# Mutating a nanobody against a phage connector protein

The target is a phage gp6-like head-tail connector protein: MTILSVIDLKEHLNITEGTDDTLIASKIGAAEAWIAQFIGVALDDAETFPDGTPEPIKEAIRQLVAHLYENREATLVGISITDVSPGLFDLMAPYRVWEF

The starting nanobody, numbered sequentially rather than by an antibody scheme: QVQLVESGGGLVQAGGSLRLSCAASGRIDRIGAMGWFRQAQGKEREFVATIAWAISRTYYTNSVKGRFTISRDDATNTVYLQMNSLKPEDTAIYYCAAADYRSNRYVPREEYYNYWGQGTQVTVSS

The predicted pose of the binder on its target:
Amino acid sequence: MTILSVIDLKEHLNITEGTDDTLIASKIGAAEAWIAQFIGVALDDAETFPDGTPEPIKEAIRQLVAHLYENREATLVGISITDVSPGLFDLMAPYRVWEF
Amino acid sequence: QVQLVESGGGLVQAGGSLRLSCAASGRIDRIGAMGWFRQAQGKEREFVATIAWAISRTYYTNSVKGRFTISRDDATNTVYLQMNSLKPEDTAIYYCAAADYRSNRYVPREEYYNYWGQGTQVTVSS
Repeated sequence: MTILSVIDLKEHLNITEGTDDTLIASKIGAAEAWIAQFIGVALDDAETFPDGTPEPIKEAIRQLVAHLYENREATLVGISITDVSPGLFDLMAPYRVWEF
Repeated sequence: QVQLVESGGGLVQAGGSLRLSCAASGRIDRIGAMGWFRQAQGKEREFVATIAWAISRTYYTNSVKGRFTISRDDATNTVYLQMNSLKPEDTAIYYCAAADYRSNRYVPREEYYNYWGQGTQVTVSS
């Protein structure tokens, strides 16, 4: 189960037709997994996020999905955070789990 | 800039309790974590505990687990260290420290903490 739905992303992308629904769903799954790896926990981890997934993390998902959708050649391997958006790092970084 | 002000230090008998406070002001939006280091006379400063700012995570050095509890009050931007079952070995200057959220996500070492208080003395007598 994803944090954001295809409907949520279609609203963000201003898409009204259904032609790309499967593609968008695939990009949501990929983006959410990448962000979870970046911050070090599941995006819905109840211990870390007792009030639910933070709104800045949801915005990071939207921005990464939009980037992957608009740039069909883009991959998550070696992705540059700054190429996605100017603020993507600052959306995610406060929520990183510190490791010992 | 972030300013940190500690309070609550003092003299206590072994087995006793103290609560340290650290109030943060200034660029609160930069804080990723706040916590405590301590330095006993003649020793290097060591990590004690830290609490993450944006997530529900706390971290403790092994020697204080089960005895110390770190917490925070978001309304006052204050972090507390509740120290129970105090031992003479806990005697030290305790420093409040804050890390910028851009700091390294591995091992909270003192070089990753950007802002420091002036310290408060805790003395545990036997």

All structures and binding outcomes here are computer predictions, not measurements.

1. The binder's Tyr59, in CDR2, hydrogen-bonds to the backbone of target Trp98 and packs against Trp98 and Phe100. In CDR3, Tyr106 grazes target Glu99 and Tyr113 rests on Trp98. With tryptophan in place of both Tyr59 and Tyr106, and phenylalanine in place of Tyr113, is affinity predicted to rise or fall? It falls sharply, and the starting design remains the incumbent, or best so far. No reliable bound arrangement emerges, so no single mutation can be blamed.

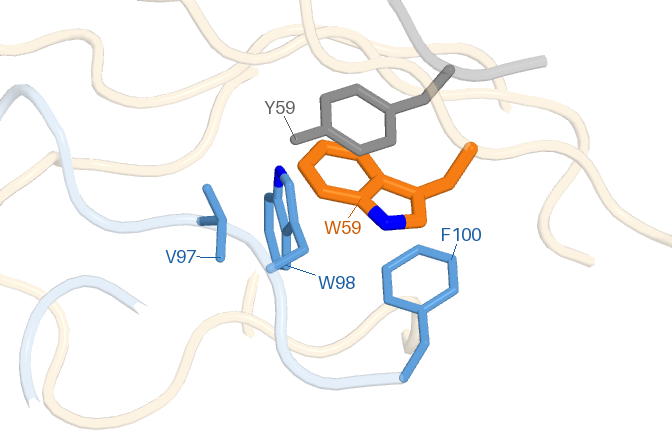
Tryptophan in place of Tyr59 near target Val97, Trp98 and Phe100, with the old side chain gray, the new one orange and target residues blue. Each close-up shows one of several predicted models, with close polar atoms joined by dashes; the text follows the consensus of the predictions, so the two can differ.

2. Arg57, in the binder's CDR2, hydrogen-bonds to target Thr48 and lies against Val97. Does phenylalanine in its place undermine the incumbent's predicted binding? Yes, and it is dropped. The ring settles on target Trp98 and Phe100 instead, while binder Tyr59 loses its hold on Trp98 and framework Phe47 leaves Phe100. It probably crowds its neighbours, besides giving up a hydrogen bond.

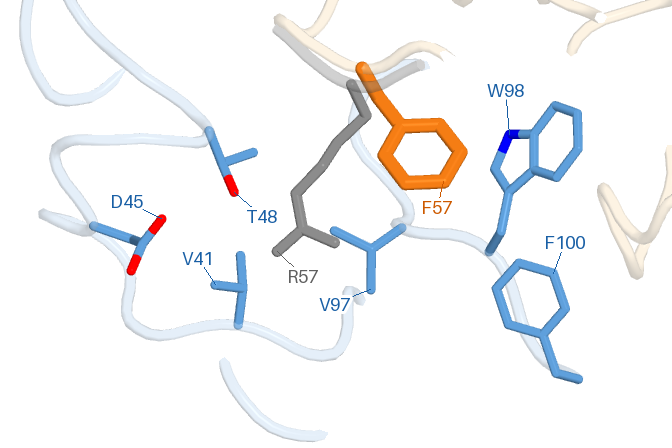
Phenylalanine in place of Arg57, with target Thr48, Val97, Trp98 and Phe100.

3. In what direction, if any, would valine in place of binder Tyr59, the partner of target Trp98 and Phe100, move predicted binding? Steeply downward, so it is discarded. The model finds no dependable pose. Valine is short and has no hydroxyl, so it likely replaces neither the ring's packing nor the hydrogen bond.

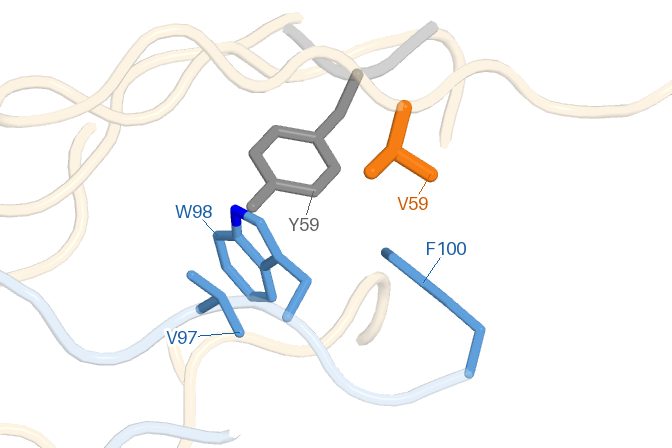
Valine in place of Tyr59, with target Val97, Trp98 and Phe100.

4. The binder's Met34, in CDR1, makes no lasting contact with the target. Does valine in its place weaken or strengthen the modelled grip? It strengthens it, and this variant becomes the incumbent. Valine makes no lasting contact either, so the interface does not explain the gain.

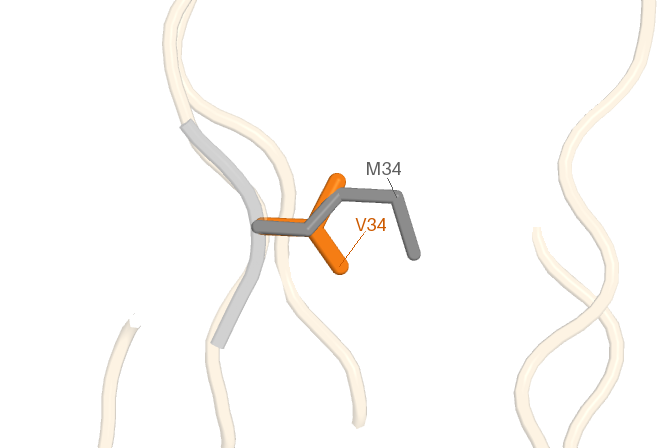
Valine in place of Met34, with no target residue near enough to draw.

5. Binder Ala54, in CDR2, touches target Pro94 and Tyr95; Tyr106 brushes Trp98 and Glu99; and Pro108, in CDR3, lies on Phe100. With methionine in place of Ala54, lysine in place of Tyr106 and aspartate in place of Pro108, is affinity gained or lost? The prediction is a gain, and all three are kept. Met54 and Asp108 retain the old partners, while Lys106 packs against target Glu99 and Phe100, forms a salt bridge with Glu99 and hydrogen-bonds to the Phe100 backbone. Binder Tyr101 and Ser103 lose backbone hydrogen bonds to target Arg96. The new charge pair may help, but the credit belongs to the trio.

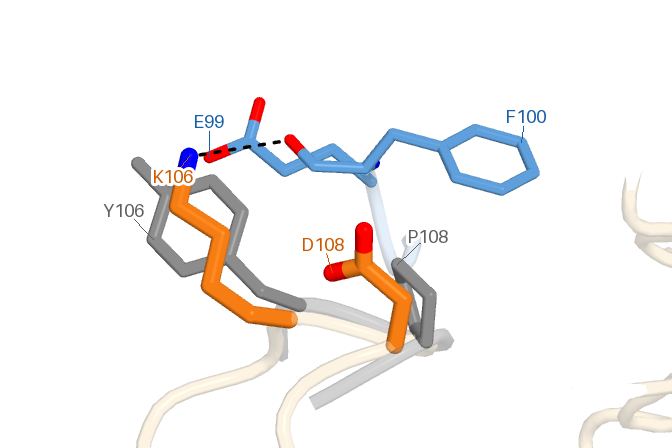
Lysine in place of Tyr106 and aspartate in place of Pro108, with target Glu99 and Phe100.

6. Binder Ser56, in CDR2, pairs backbones with target Thr48 and touches Pro50. In CDR3, Arg102 contacts target Phe89 and forms a salt bridge with Asp90, while Val107 lies along Trp98 to Phe100, pairing backbones with Glu99. Do glycine in place of Ser56, lysine in place of Arg102 and phenylalanine in place of Val107 undermine predicted binding? Yes, severely, and none is kept. No trustworthy pose remains. Extra flexibility, shorter reach or added bulk could each be responsible.

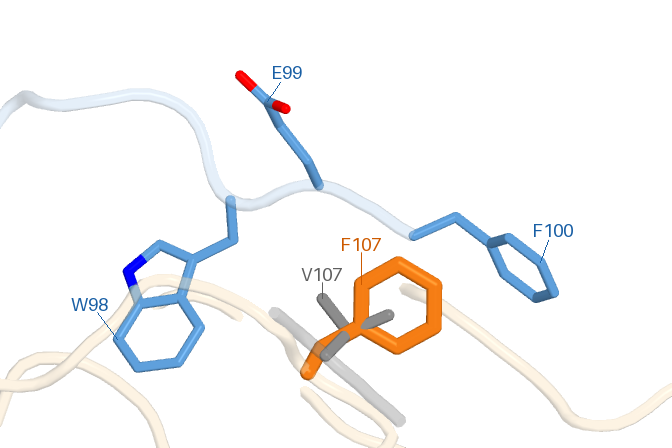
Phenylalanine in place of Val107, with target Trp98, Glu99 and Phe100.

7. Which way would leucine in place of binder Tyr59, still bonded to the backbone of target Trp98, move computed binding? Far downward; the incumbent stays. Leucine packs on Trp98 and Phe100 but cannot make the hydrogen bond. Other binder contacts around Trp98 rearrange, and Lys106 loses its salt bridge. Together with the valine result, this suggests that greasy packing alone is not enough here.

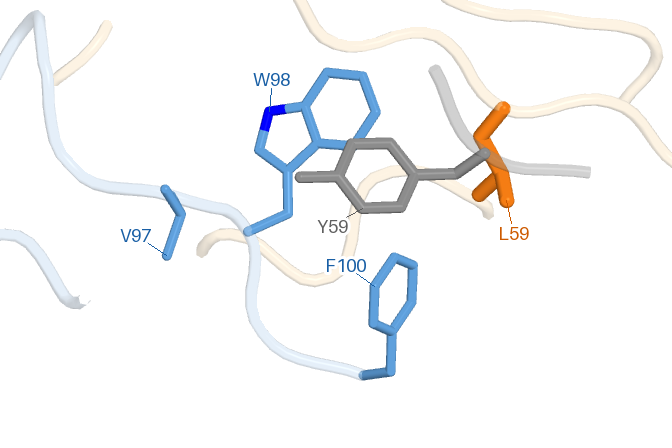
Leucine in place of Tyr59, with target Val97, Trp98 and Phe100.

8. Binder Ser56 touches target Thr48 and Pro50 and shares a backbone hydrogen bond with Thr48. Does lysine in its place loosen or tighten the predicted grip? It tightens it, giving a new incumbent. Yet Lys56 has no steady target contact, and binder Ile55 slips off target Phe49. The contacts offer no reason for the improvement, though the serine's appear dispensable.

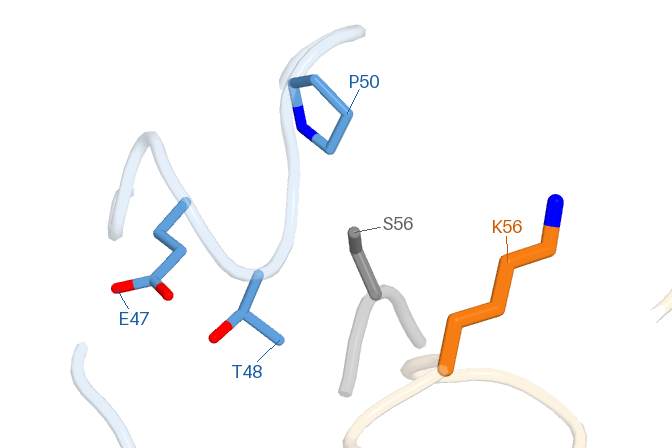
Lysine in place of Ser56, with target Glu47, Thr48 and Pro50.

9. Binder Gly32, in CDR1, skims target Trp98, which Tyr59 also holds. Arg105, in CDR3, packs on target Trp98 and the like-charged Arg96, and hydrogen-bonds to the backbones of Val97 and Glu99. With serine in place of Gly32, threonine in place of Tyr59 and isoleucine in place of Arg105, does computed affinity rise or fall? It plunges, and the set is discarded. No convincing complex forms. Earlier rounds suggest that losing Tyr59 could suffice, as threonine's hydroxyl has much less reach.

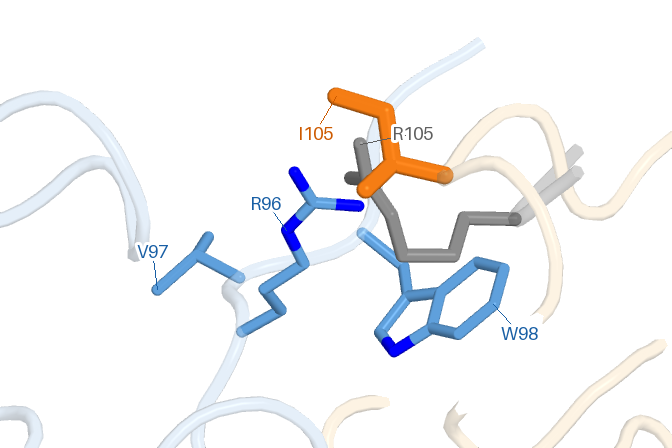
Isoleucine in place of Arg105, with target Arg96, Val97 and Trp98.

10. The binder's Tyr101, in CDR3, spans target Phe89, Asp90, Ala93 and Pro94, and hydrogen-bonds to Asp90. Does histidine in its place undermine the incumbent's modelled binding? Yes, badly, so tyrosine stays. Histidine touches only Ala93 and Pro94; its smaller ring apparently cannot reach the rest of this helical patch.

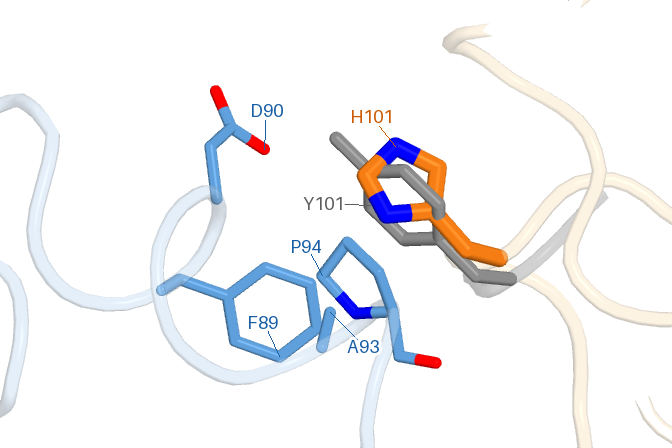
Histidine in place of Tyr101, with target Phe89, Asp90, Ala93 and Pro94.

11. Binder Gly32 sits beside target Trp98, Arg57 bonds to Thr48, and Arg105 runs along Arg96 to Glu99. Where does predicted binding go with methionine in place of Gly32, leucine in place of Arg57 and valine in place of Arg105? A long way down, and all are dropped. The model cannot place the binder with confidence. Losing two long hydrogen-bond donors is a plausible cause, as is crowding at position 32.

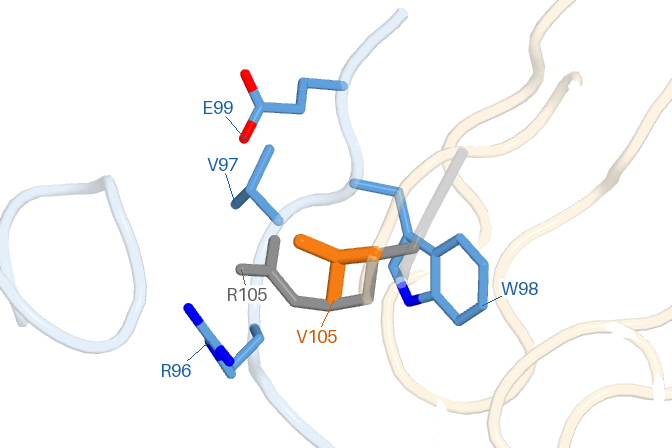
Valine in place of Arg105, with target Arg96, Val97, Trp98 and Glu99.

12. In the binder's CDR3, Ser103 grazes target Trp98, Arg105 bonds to the Val97 backbone, and Lys106 pairs with Glu99. Do threonine in place of Ser103, glutamine in place of Arg105 and aspartate in place of Lys106 weaken or strengthen the expected grip? They weaken it greatly and are set aside. Thr103 makes only glancing contact, and Gln105 trades the Val97 bond for one to Trp98. Asp106 loses the salt bridge and sets acid near acid, a likely but unisolated cost.

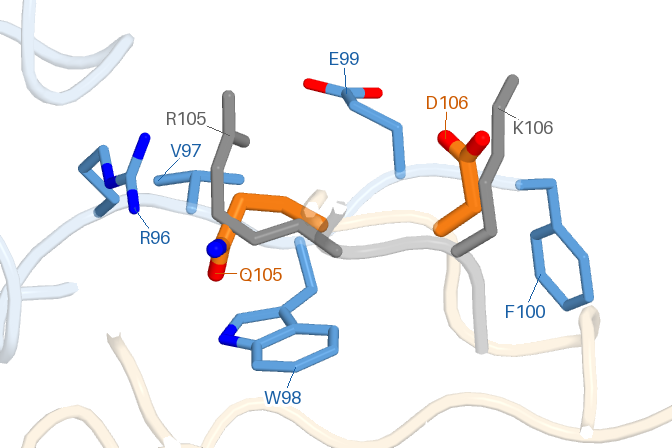
Glutamine in place of Arg105 and aspartate in place of Lys106, with target Arg96 through Phe100.

13. Binder Ala52, in CDR2, rests against target Trp98. Does glycine in its place gain or lose predicted affinity? It loses, and alanine stays. Gly52 has no steady target contact, although binder Gly32 gains a hydrogen bond to Trp98 and Ile55 returns to Phe49. The methyl group probably fills a small space beside the tryptophan.

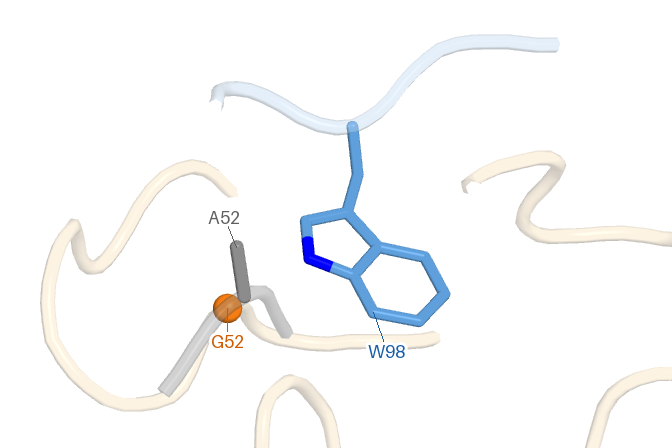
Glycine in place of Ala52, with target Trp98.

14. Binder Gly32 and Ala33, in CDR1, flank target Trp98, and Arg105 lies across Arg96 and Trp98. Do histidine in place of Gly32, tyrosine in place of Ala33 and lysine in place of Arg105 undermine computed binding? Yes, heavily; the incumbent stands. His32 hydrogen-bonds to target Pro94, Arg96 and Trp98, and Tyr33 to Trp98. But Lys105 keeps only its backbone pairing with Glu99, and binder Tyr59 and Lys106 lose contacts. The new bonds may come at the expense of a better existing fit.

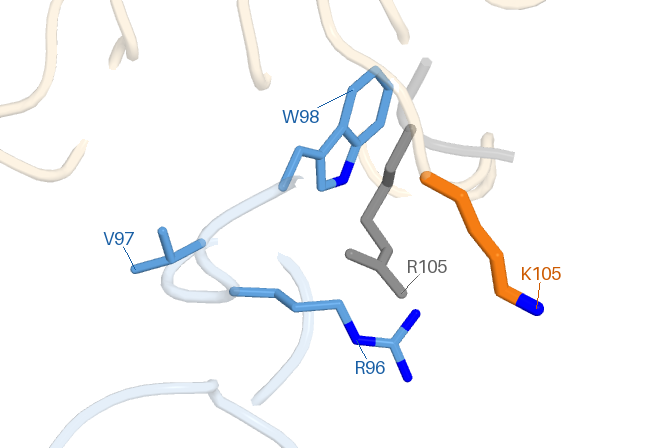
Lysine in place of Arg105, with target Arg96, Val97 and Trp98.

15. In which direction would glutamine in place of binder Tyr101, which covers target Phe89, Asp90, Ala93 and Pro94, move modelled binding? Downward, so it is not adopted. Glutamine touches only Pro94. It can donate hydrogen bonds, but seems to lack the reach and flat surface this patch favors.

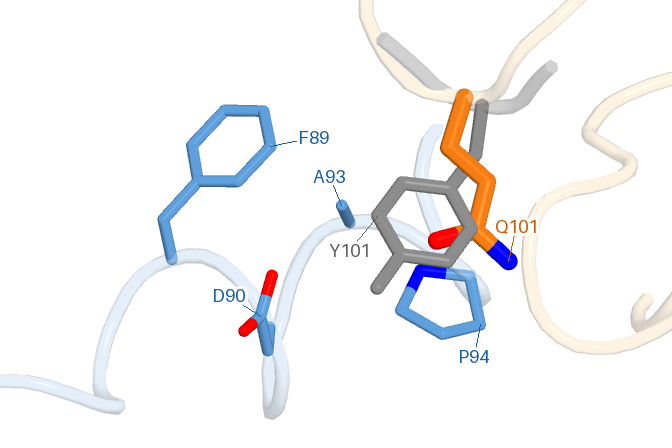
Glutamine in place of Tyr101, with target Phe89, Asp90, Ala93 and Pro94.

16. Binder Tyr101 hydrogen-bonds to the acidic target Asp90. Does arginine in its place weaken or strengthen the predicted grip? It weakens it drastically and is discarded. No salt bridge forms, and only the Pro94 contact survives. All three replacements point to tyrosine's combination of a broad ring and a well-placed hydroxyl.

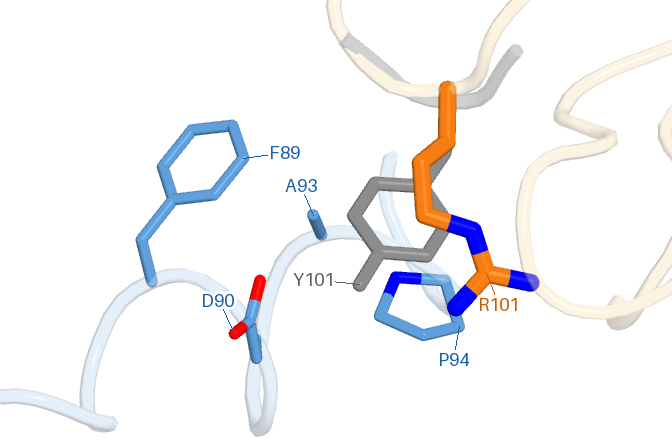
Arginine in place of Tyr101, with target Phe89, Asp90, Ala93 and Pro94.

The best design overall is the incumbent from round 8, carrying Val34, Met54, Lys56, Lys106 and Asp108. It is predicted to bind far better than the start, with a confidently modelled interface: QVQLVESGGGLVQAGGSLRLSCAASGRIDRIGAVGWFRQAQGKEREFVATIAWMIKRTYYTNSVKGRFTISRDDATNTVYLQMNSLKPEDTAIYYCAAADYRSNRKVDREEYYNYWGQGTQVTVSS

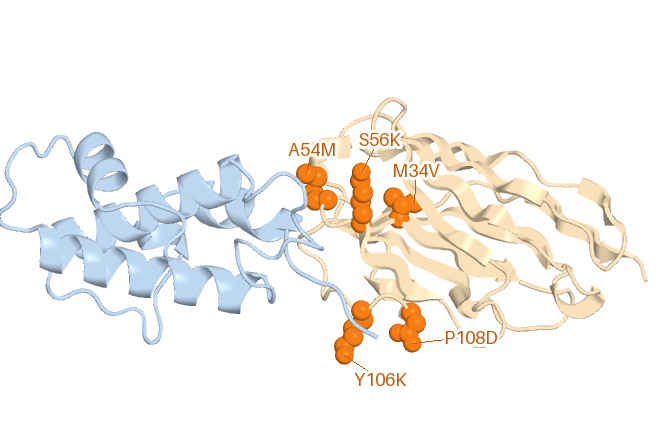
The final complex, with the target pale blue, the binder pale orange and side chains that differ from the start as orange spheres.

The predictions favor a binder that wraps the target's tail, Arg96 to Phe100, centred on Trp98. They favor tyrosine at binder position 59 to pack there and bond to the backbone, alanine at 52 beside the tryptophan, and arginine at 57 to reach target Thr48. Arg105, Lys106 and Val107 line the tail, with the lysine meeting target Glu99, although these were only changed in combinations. On the target's helical patch, Phe89 to Pro94, the preference is for tyrosine at binder position 101, alongside Arg102's salt bridge to Asp90. Val34 and Lys56 are also favored, without steady contacts.

The predictions argue against aliphatic residues at binder position 59, phenylalanine at 57, glycine at 52, and histidine, glutamine or arginine at 101. Less certainly, they discourage enlarging Gly32, replacing Arg105 or putting an acid at 106.